# Nanobody mutations against a lipoyl-binding domain-containing protein

The target is a lipoyl-binding domain-containing protein from Digenea.

Target sequence: MEPNKVTDTGSVCVAPMAGLLRSVSVKVGDHVTDGQELCVLEAMKMHKSLHAAKAGVVKNVNCKTGDSVGEGDALIELE

Starting nanobody, numbered sequentially along the chain: EVQLVESGGGVVQPGGSLRLSCVASRIIDHDSIMAWYRQTPGNQRDWLATILASGYAVYADSVKGRFTVSRDNAKNTVYLQMNSLRPEDTALYYCRDQRNNYWGQGTLVTVSS

Backbone model:
């Protein structure tokens, strides 16, 4: 079995809708696991937890608690 | 300070293709996040695609499979390749630098017979 040679060299958590970031749970350099909560977005008085799609290391955090974000904003980058 | 200039818009028939360009006035940071949006009259801007400095790209479902975003960092340019165009793709297309919240002036795409 060959090593995995096709790498998703980055994964990005993108805001799925406009809203308010209620929390950001990670910082650059953190190790995260698959499914780990990265941040919580409040939209229409509902909270949506945004999770890591893979295990990895946080490369960048482009947002902070309290930010208003728009659909499509790249919030957290993993590598 | 970065200025963004879109080009490549025009009139094309349904089923056609266009390639839009967004040229930045200075070197885009190696951590830059660039995006394409579009706007139709009377509506808010719709997000289409985001591309990281690495070249990793994410697409809105409405354009996935038809549009491809790419970048050439040596030319400070981001591209949007649009294929299989439909009349509903008629819009003003904007390039955005997410980190600095800079927007271009937009380039008009009209898909019409």
């Amino acid at each position: 079995m060959e090593p995995n040679k096709v790498t998703d060299t980055g994964s990005v958590c993108v805001a799925p809708m406009a809203g308010l970031l209620r929390s950001v749970s990670v910082k650059v350099g953190d190790h995260v696991t698959d499914g780990q909560e990265l941040c919580v977005l409040e939209a229409m008085k509902m909270h949506k937890s945004l999770h890591a799609a893979k295990a990895g290391v946080v490369k960048n955090v482009n947002c902070k608690t309290g930010d208003s974000v728009g659909e499509g904003d790249a919030l957290i980058e993993l590598e | 300070e970065v200025q963004l200039v879109e080009s490549g818009g025009g009139v094309v028939q349904p089923g056609g293709s266009l390639r839009l360009s967004c040229v930045a006035s200075r070197i885009i940071d190696h951590d830059s996040i660039m995006a394409w949006y579009r706007q139709t009259p009377g509506n808010q801007r719709d997000w289409l695609a985001t591309i990281l400095a690495s070249g990793y790209a994410v697409y809105a479902d409405s354009v996935k499979g038809r549009f491809t975003v790419s970048r050439d960092n040596a030319k400070n340019t981001v591209y949007l390749q649009m294929n299989s165009l439909r009349p509903e793709d008629t819009a003003l297309y904007y390039c955005r630098d997410q980190r600095n919240n800079y927007w271009g002036q937009g380039t008009l795409v009209t898909v019409s017979s």

All structures here, and all judgments of whether a mutation strengthens, weakens or preserves binding, come from computation rather than measurement.

## T50V

T50V is predicted to leave binding about the same. In the nanobody's CDR2, T50 hydrogen-bonds to the backbone of the target's G72. Valine has nearly the same shape but no hydroxyl, and it only grazes the target's V14 and G72. This suggests that the bond is dispensable if a similarly compact residue fills the space. The starting design remains the template, the best design so far and the one that receives the next mutation.

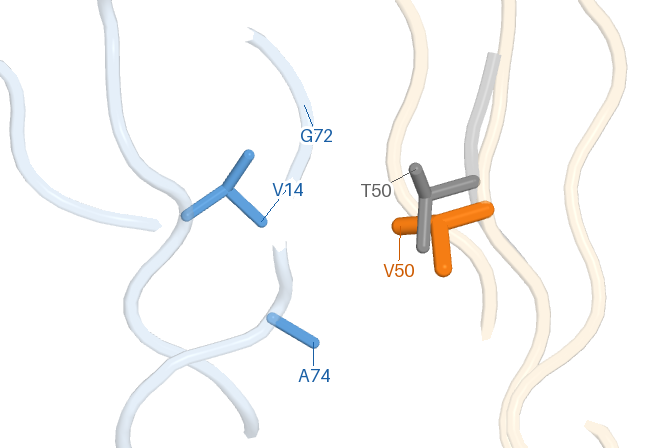
T50V beside target residues V14, G72 and A74, with the old side chain in gray, the new one in orange and the target's residues in blue. In every panel, a dashed line is a polar contact in that particular model; the discussion ignores those that don't recur across predictions.

## Q98H

The modelled interface is about as good with Q98H as without it. Like glutamine, histidine at this CDR3 position rests against the target's D73 and A74 and hydrogen-bonds to the A74 backbone.

Elsewhere, binder Y37 and the backbone of binder W47 gain hydrogen bonds to the target's G72 backbone and E71, respectively, while binder D46 comes near the like charge of E71. Binder T50 loses its bond to G72, and binder Y56 leaves the target's D8 and G10. These changes appear to cancel, and the template keeps Q98.

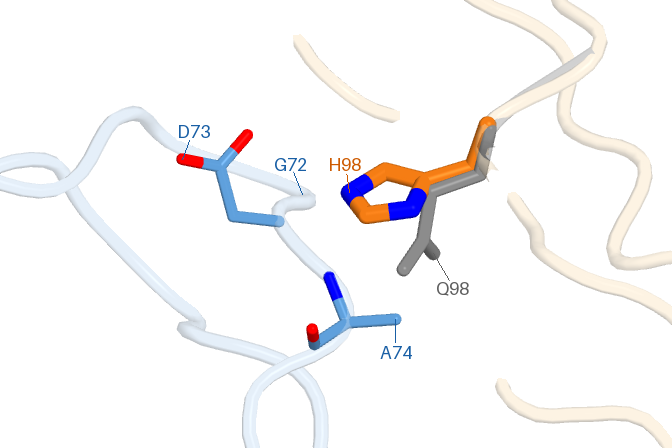
Q98H near target residues G72, D73 and A74, with the old binder laid onto the new pose.

## R99Y

With R99Y, the nanobody is expected to be a weaker binder. R99, in CDR3, hydrogen-bonds to the target's N62 and forms a salt bridge with its E77. Tyrosine replaces a flexible, charged chain with a rigid, neutral ring that may fit this polar patch poorly. The variant cannot be placed reliably on the target, so that explanation rests on the old contacts. R99 stays.

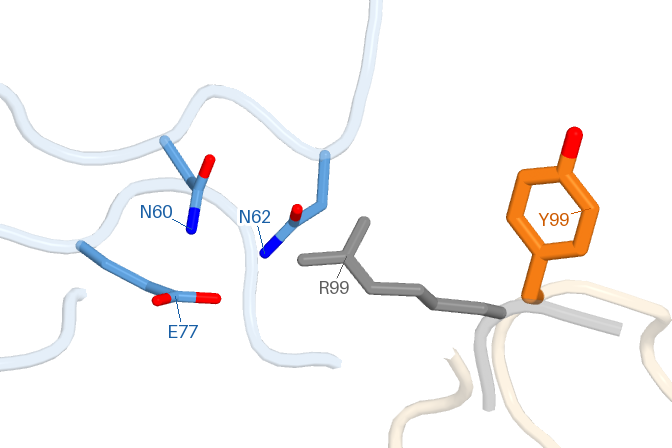
R99Y with target residues N60, N62 and E77.

## I33W

I33W is predicted to destabilize the complex severely. I33, in CDR1, makes a nonpolar contact with the target's small A74. No dependable binding arrangement emerges with tryptophan, whose double ring probably needs more room than this contact offers. The template retains isoleucine.

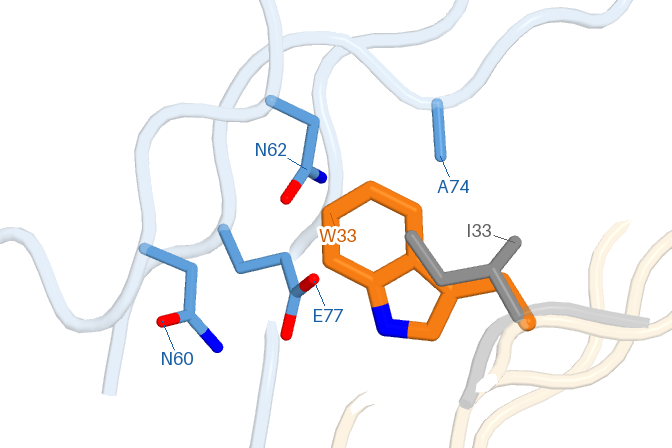
I33W laid onto the earlier design's pose, with target residues N60, N62, A74 and E77.

## T50W

The modelled interface deteriorates sharply with T50W. Threonine's hydrogen bond to the target's G72 backbone is no longer possible, and the nanobody's position becomes uncertain. Valine gave up the same bond at no apparent cost, so the likelier problem is a bulky side chain where the two proteins approach closely. The mutation is dropped.

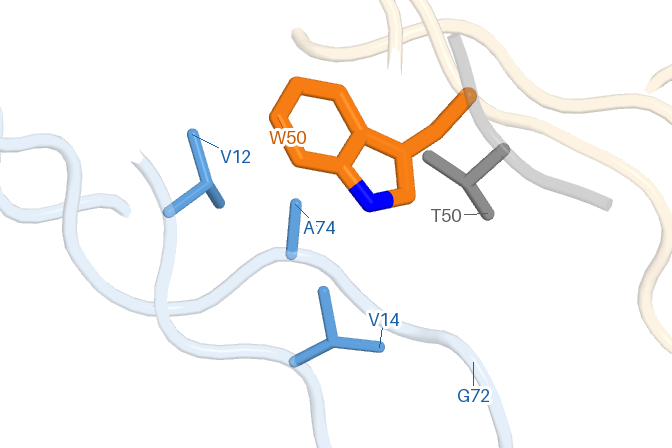
T50W among target residues V12, V14, G72 and A74.

## R96N

R96N is expected to hurt binding. R96, in CDR3, forms a salt bridge with the target's D73. Asparagine is polar, but it has neither arginine's positive charge nor its reach. The variant's docking is unresolved, and loss of the charge pair is a plausible cause. R96 is kept.

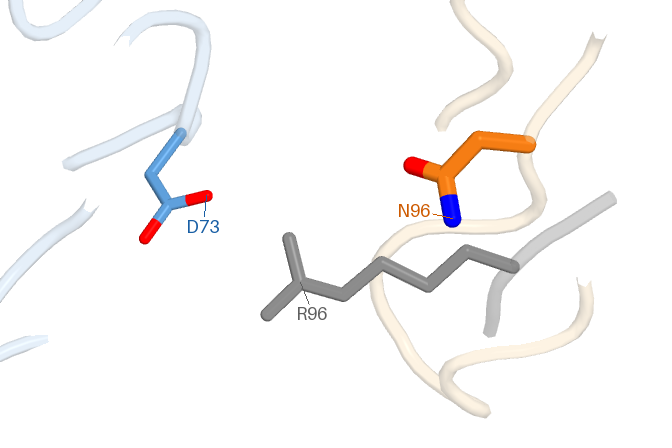
R96N and the target's D73.

## R99W

The R99W variant is predicted to bind much more weakly. It gives up the arginine that engages the target's N62 and E77, and no trustworthy arrangement takes its place. Tryptophan is larger than tyrosine and fares worse, consistent with a site that accommodates rigid bulk poorly. The template is unchanged.

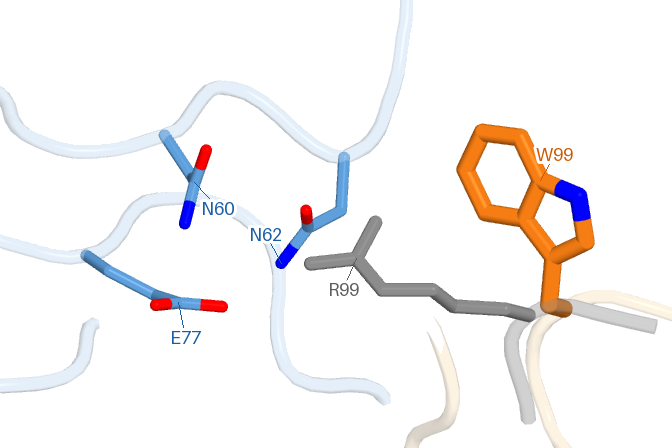
R99W alongside target residues N60, N62 and E77.

## T50P

T50P is expected to make a far weaker binder. Proline cannot reproduce threonine's bond to the target's G72 backbone, and the model finds no reliable placement for the variant. Since valine is tolerated and proline is hardly larger, the cause may lie in the nanobody's own backbone: proline restricts its angles and removes an amide hydrogen, which could distort CDR2. T50 stays.

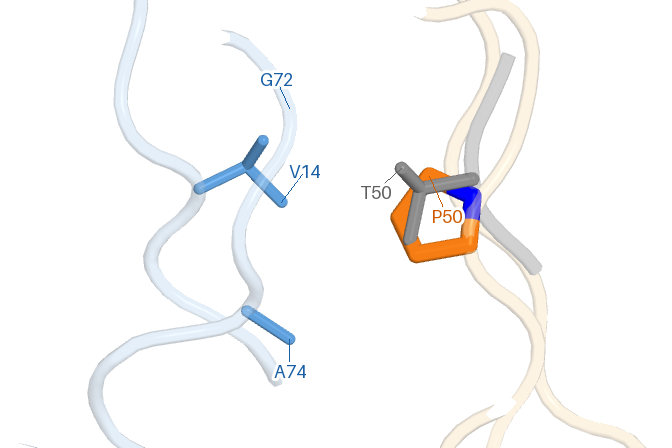
T50P next to target residues V14, G72 and A74.

## Y56Q

The modelled interface improves with Y56Q. In CDR2, the ring of Y56 lies across the target's D8, G10, S11 and V12. Glutamine touches just S11 and V12, but adds a hydrogen bond to S11, and the nanobody shifts on the target.

A slimmer, flexible polar side chain may let the surfaces settle together better, so a broad contact is not necessarily the most useful one. This variant becomes the template.

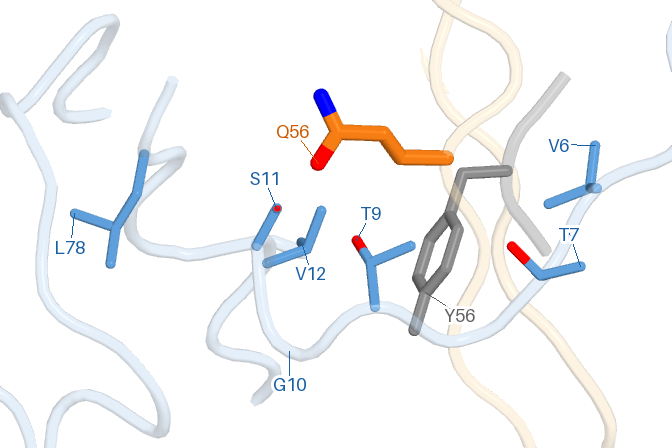
Y56Q with target residues V6, T7, T9, G10, S11, V12 and L78.

## L52K

L52K is predicted to weaken binding greatly. L52, in CDR2, sits against the target's V12 and E77. Lysine might seem a natural partner for the glutamate, but the variant has no well-defined position on the target. A long, charged side chain probably suits nonpolar V12 poorly, and a nearby acid does not guarantee a salt bridge that repays the cost of shedding water. The mutation is not carried forward.

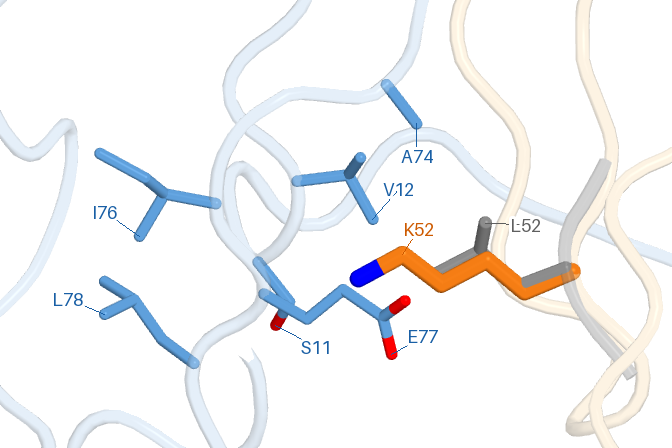
L52K laid onto the earlier design's pose, with target residues S11, V12, A74, I76, E77 and L78.

## V58A

V58A is predicted to stabilize the complex substantially. Alanine at this CDR2 position touches the target's V12 and V14, just as valine does. The new contacts appear elsewhere: binder S54 and Q56 both hydrogen-bond to the target's E77, and Q56 also bonds to the backbone of the target's L78.

Trimming the side chain may allow CDR2 to sit closer while preserving its nonpolar contact. The new template carries Y56Q+V58A.

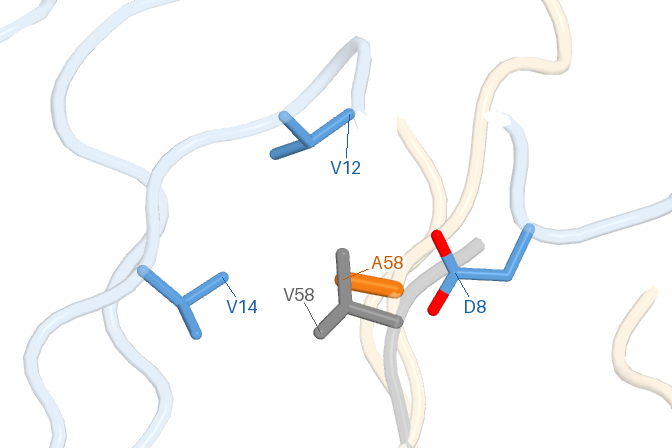
V58A near target residues D8, V12 and V14.

## Q98Y

Q98Y is expected to hurt binding badly. In the current template, Q98 leans on the target's D73 and hydrogen-bonds to the backbone of its A74. With tyrosine, the arrangement of the complex is uncertain. Histidine preserved that bond in the starting design, so a ring as such seems acceptable, but tyrosine may be too large or put its hydrogen-bond donor too far out. Q98 remains.

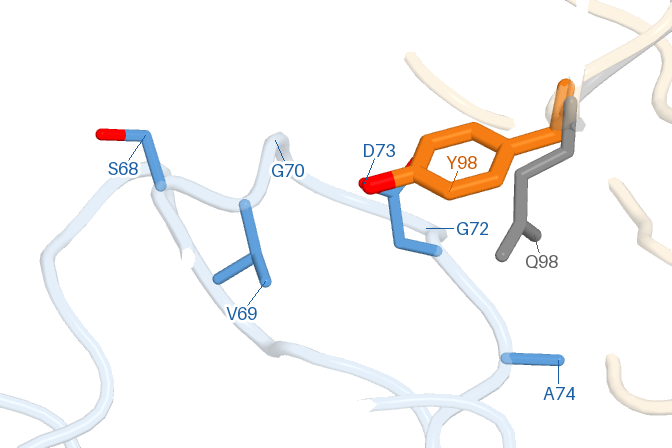
Q98Y laid onto the earlier design's pose, with target residues S68, V69, G70, G72, D73 and A74.

## R96P

With R96P, the modelled interface deteriorates markedly. Proline cannot form arginine's salt bridge to the target's D73, and the nanobody is left without a reliable placement. Both replacements tried here remove the positive charge, which supports a role for that pairing. Proline may also strain the backbone at the base of CDR3. The template keeps its arginine.

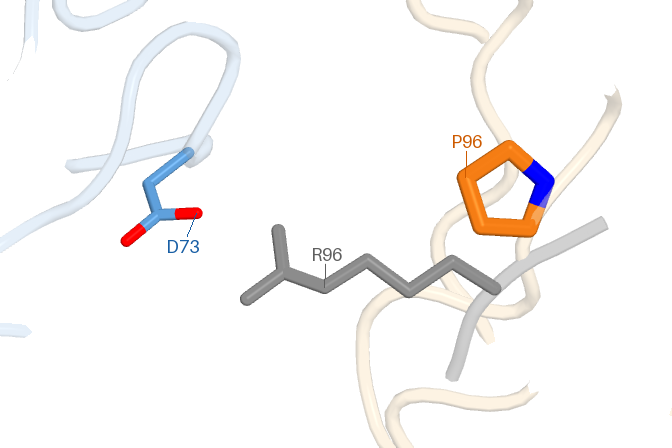
R96P shown with the target's D73.

## R99K

R99K is expected to make little difference to binding. In this template, R99 hydrogen-bonds to the target's N62 but no longer has its salt bridge to E77. Lysine makes no persistent contact with the target, while binder Y59 gains one with the target's V6.

The N62 bond therefore seems expendable here. The earlier aromatic replacements may have suffered from their bulk or lack of charge, though they were made on a different template. With no clear gain, R99 stays.

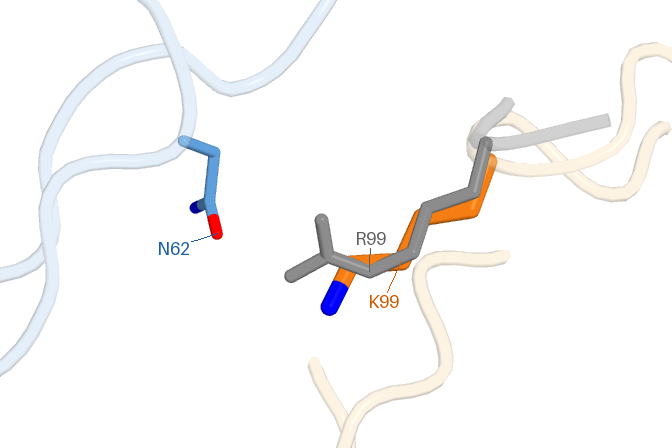
R99K beside the target's N62.

## S54N

The S54N variant is predicted to be a much weaker binder. S54, in CDR2, hydrogen-bonds to the target's E77, whereas the larger asparagine merely brushes the target's K59. Binder Q56 also loses its bond to E77, binder T50 its bond to the G72 backbone, and binder I33 its contact with N62. Meanwhile, binder D46 approaches the like-charged E71 of the target.

Binder R99 regains its salt bridge with the target's E77 and Q98 rests on A74 again, but these gains apparently do not compensate. The spread of changes suggests that asparagine unsettles the overall fit. The template retains S54.

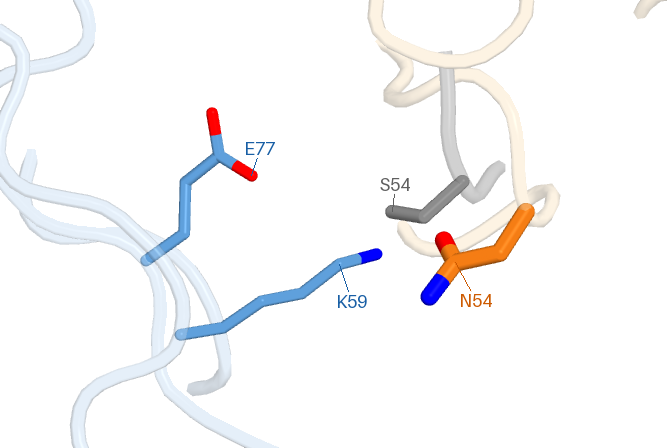
S54N with target residues K59 and E77.

## L52V

L52V is predicted to make the nanobody bind more tightly. Valine keeps leucine's contacts with the target's V12 and E77 and, unlike lysine, is short and nonpolar. Yet binder S54 and Q56 lose their hydrogen bonds to E77, and Q56 loses its bond to the target's L78 backbone.

The contacts do not explain the gain, although a snugger fit is possible. The result also cautions against crediting those hydrogen bonds alone for the effects of V58A and S54N. L52V is carried forward.

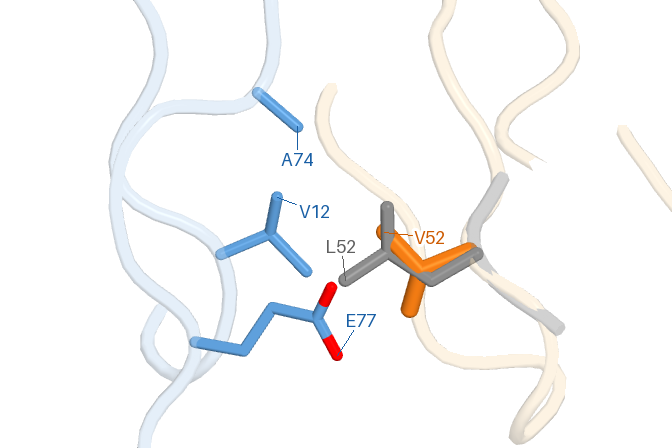
L52V among target residues V12, A74 and E77.

## The final design

The best design overall carries L52V+Y56Q+V58A. It is predicted to bind much more tightly than the starting nanobody, and its interface is modelled with confidence.

Final sequence: EVQLVESGGGVVQPGGSLRLSCVASRIIDHDSIMAWYRQTPGNQRDWLATIVASGQAAYADSVKGRFTVSRDNAKNTVYLQMNSLRPEDTALYYCRDQRNNYWGQGTLVTVSS

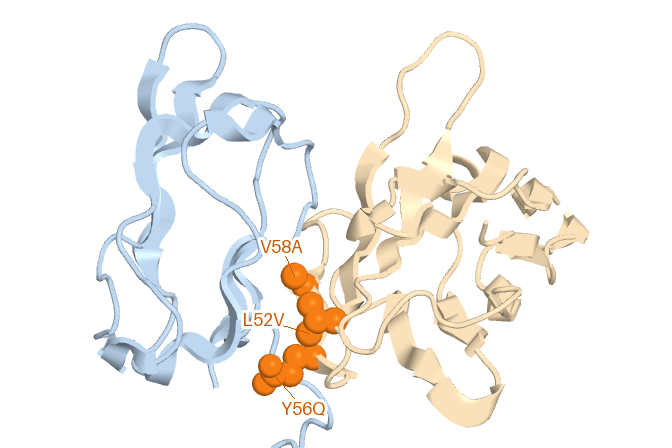
The whole final complex, with the target in pale blue, the binder in pale orange and the side chains that differ from the start as orange spheres.

## What this target wants from a binder

The predictions favor a compact CDR2 over the target's S11, V12 and V14, since every retained mutation shrinks a side chain there. Small nonpolar residues suit binder positions 52 and 58, with valine against the target's V12 and E77 and alanine against V14. At binder position 56, glutamine is preferred to tyrosine and still touches the target's S11, although its hydrogen bonds come and go. Serine is preferred to asparagine at 54.

Along the target's stretch from E71 to A74, the predictions favor arginine at binder position 96 to pair with D73, and glutamine or histidine at 98 to bond to the A74 backbone. Position 50, facing the target's G72, accepts threonine or valine. Binder I33 covers the target's N62 and A74, and nearby position 99 accepts a flexible, positive arginine or lysine. The framework contributes too, though it was never mutated: binder W47 lies against the target's V14, E71 and G72, and binder Y37 bonds to the E71 backbone.

The predictions argue against tryptophan at binder positions 33, 50 and 99, tyrosine at 98 and 99, proline at 50 and 96, lysine at 52, and giving up the positive charge at 96. Overall, they favor modestly sized side chains that fit closely, with the salt bridge to the target's D73 preserved.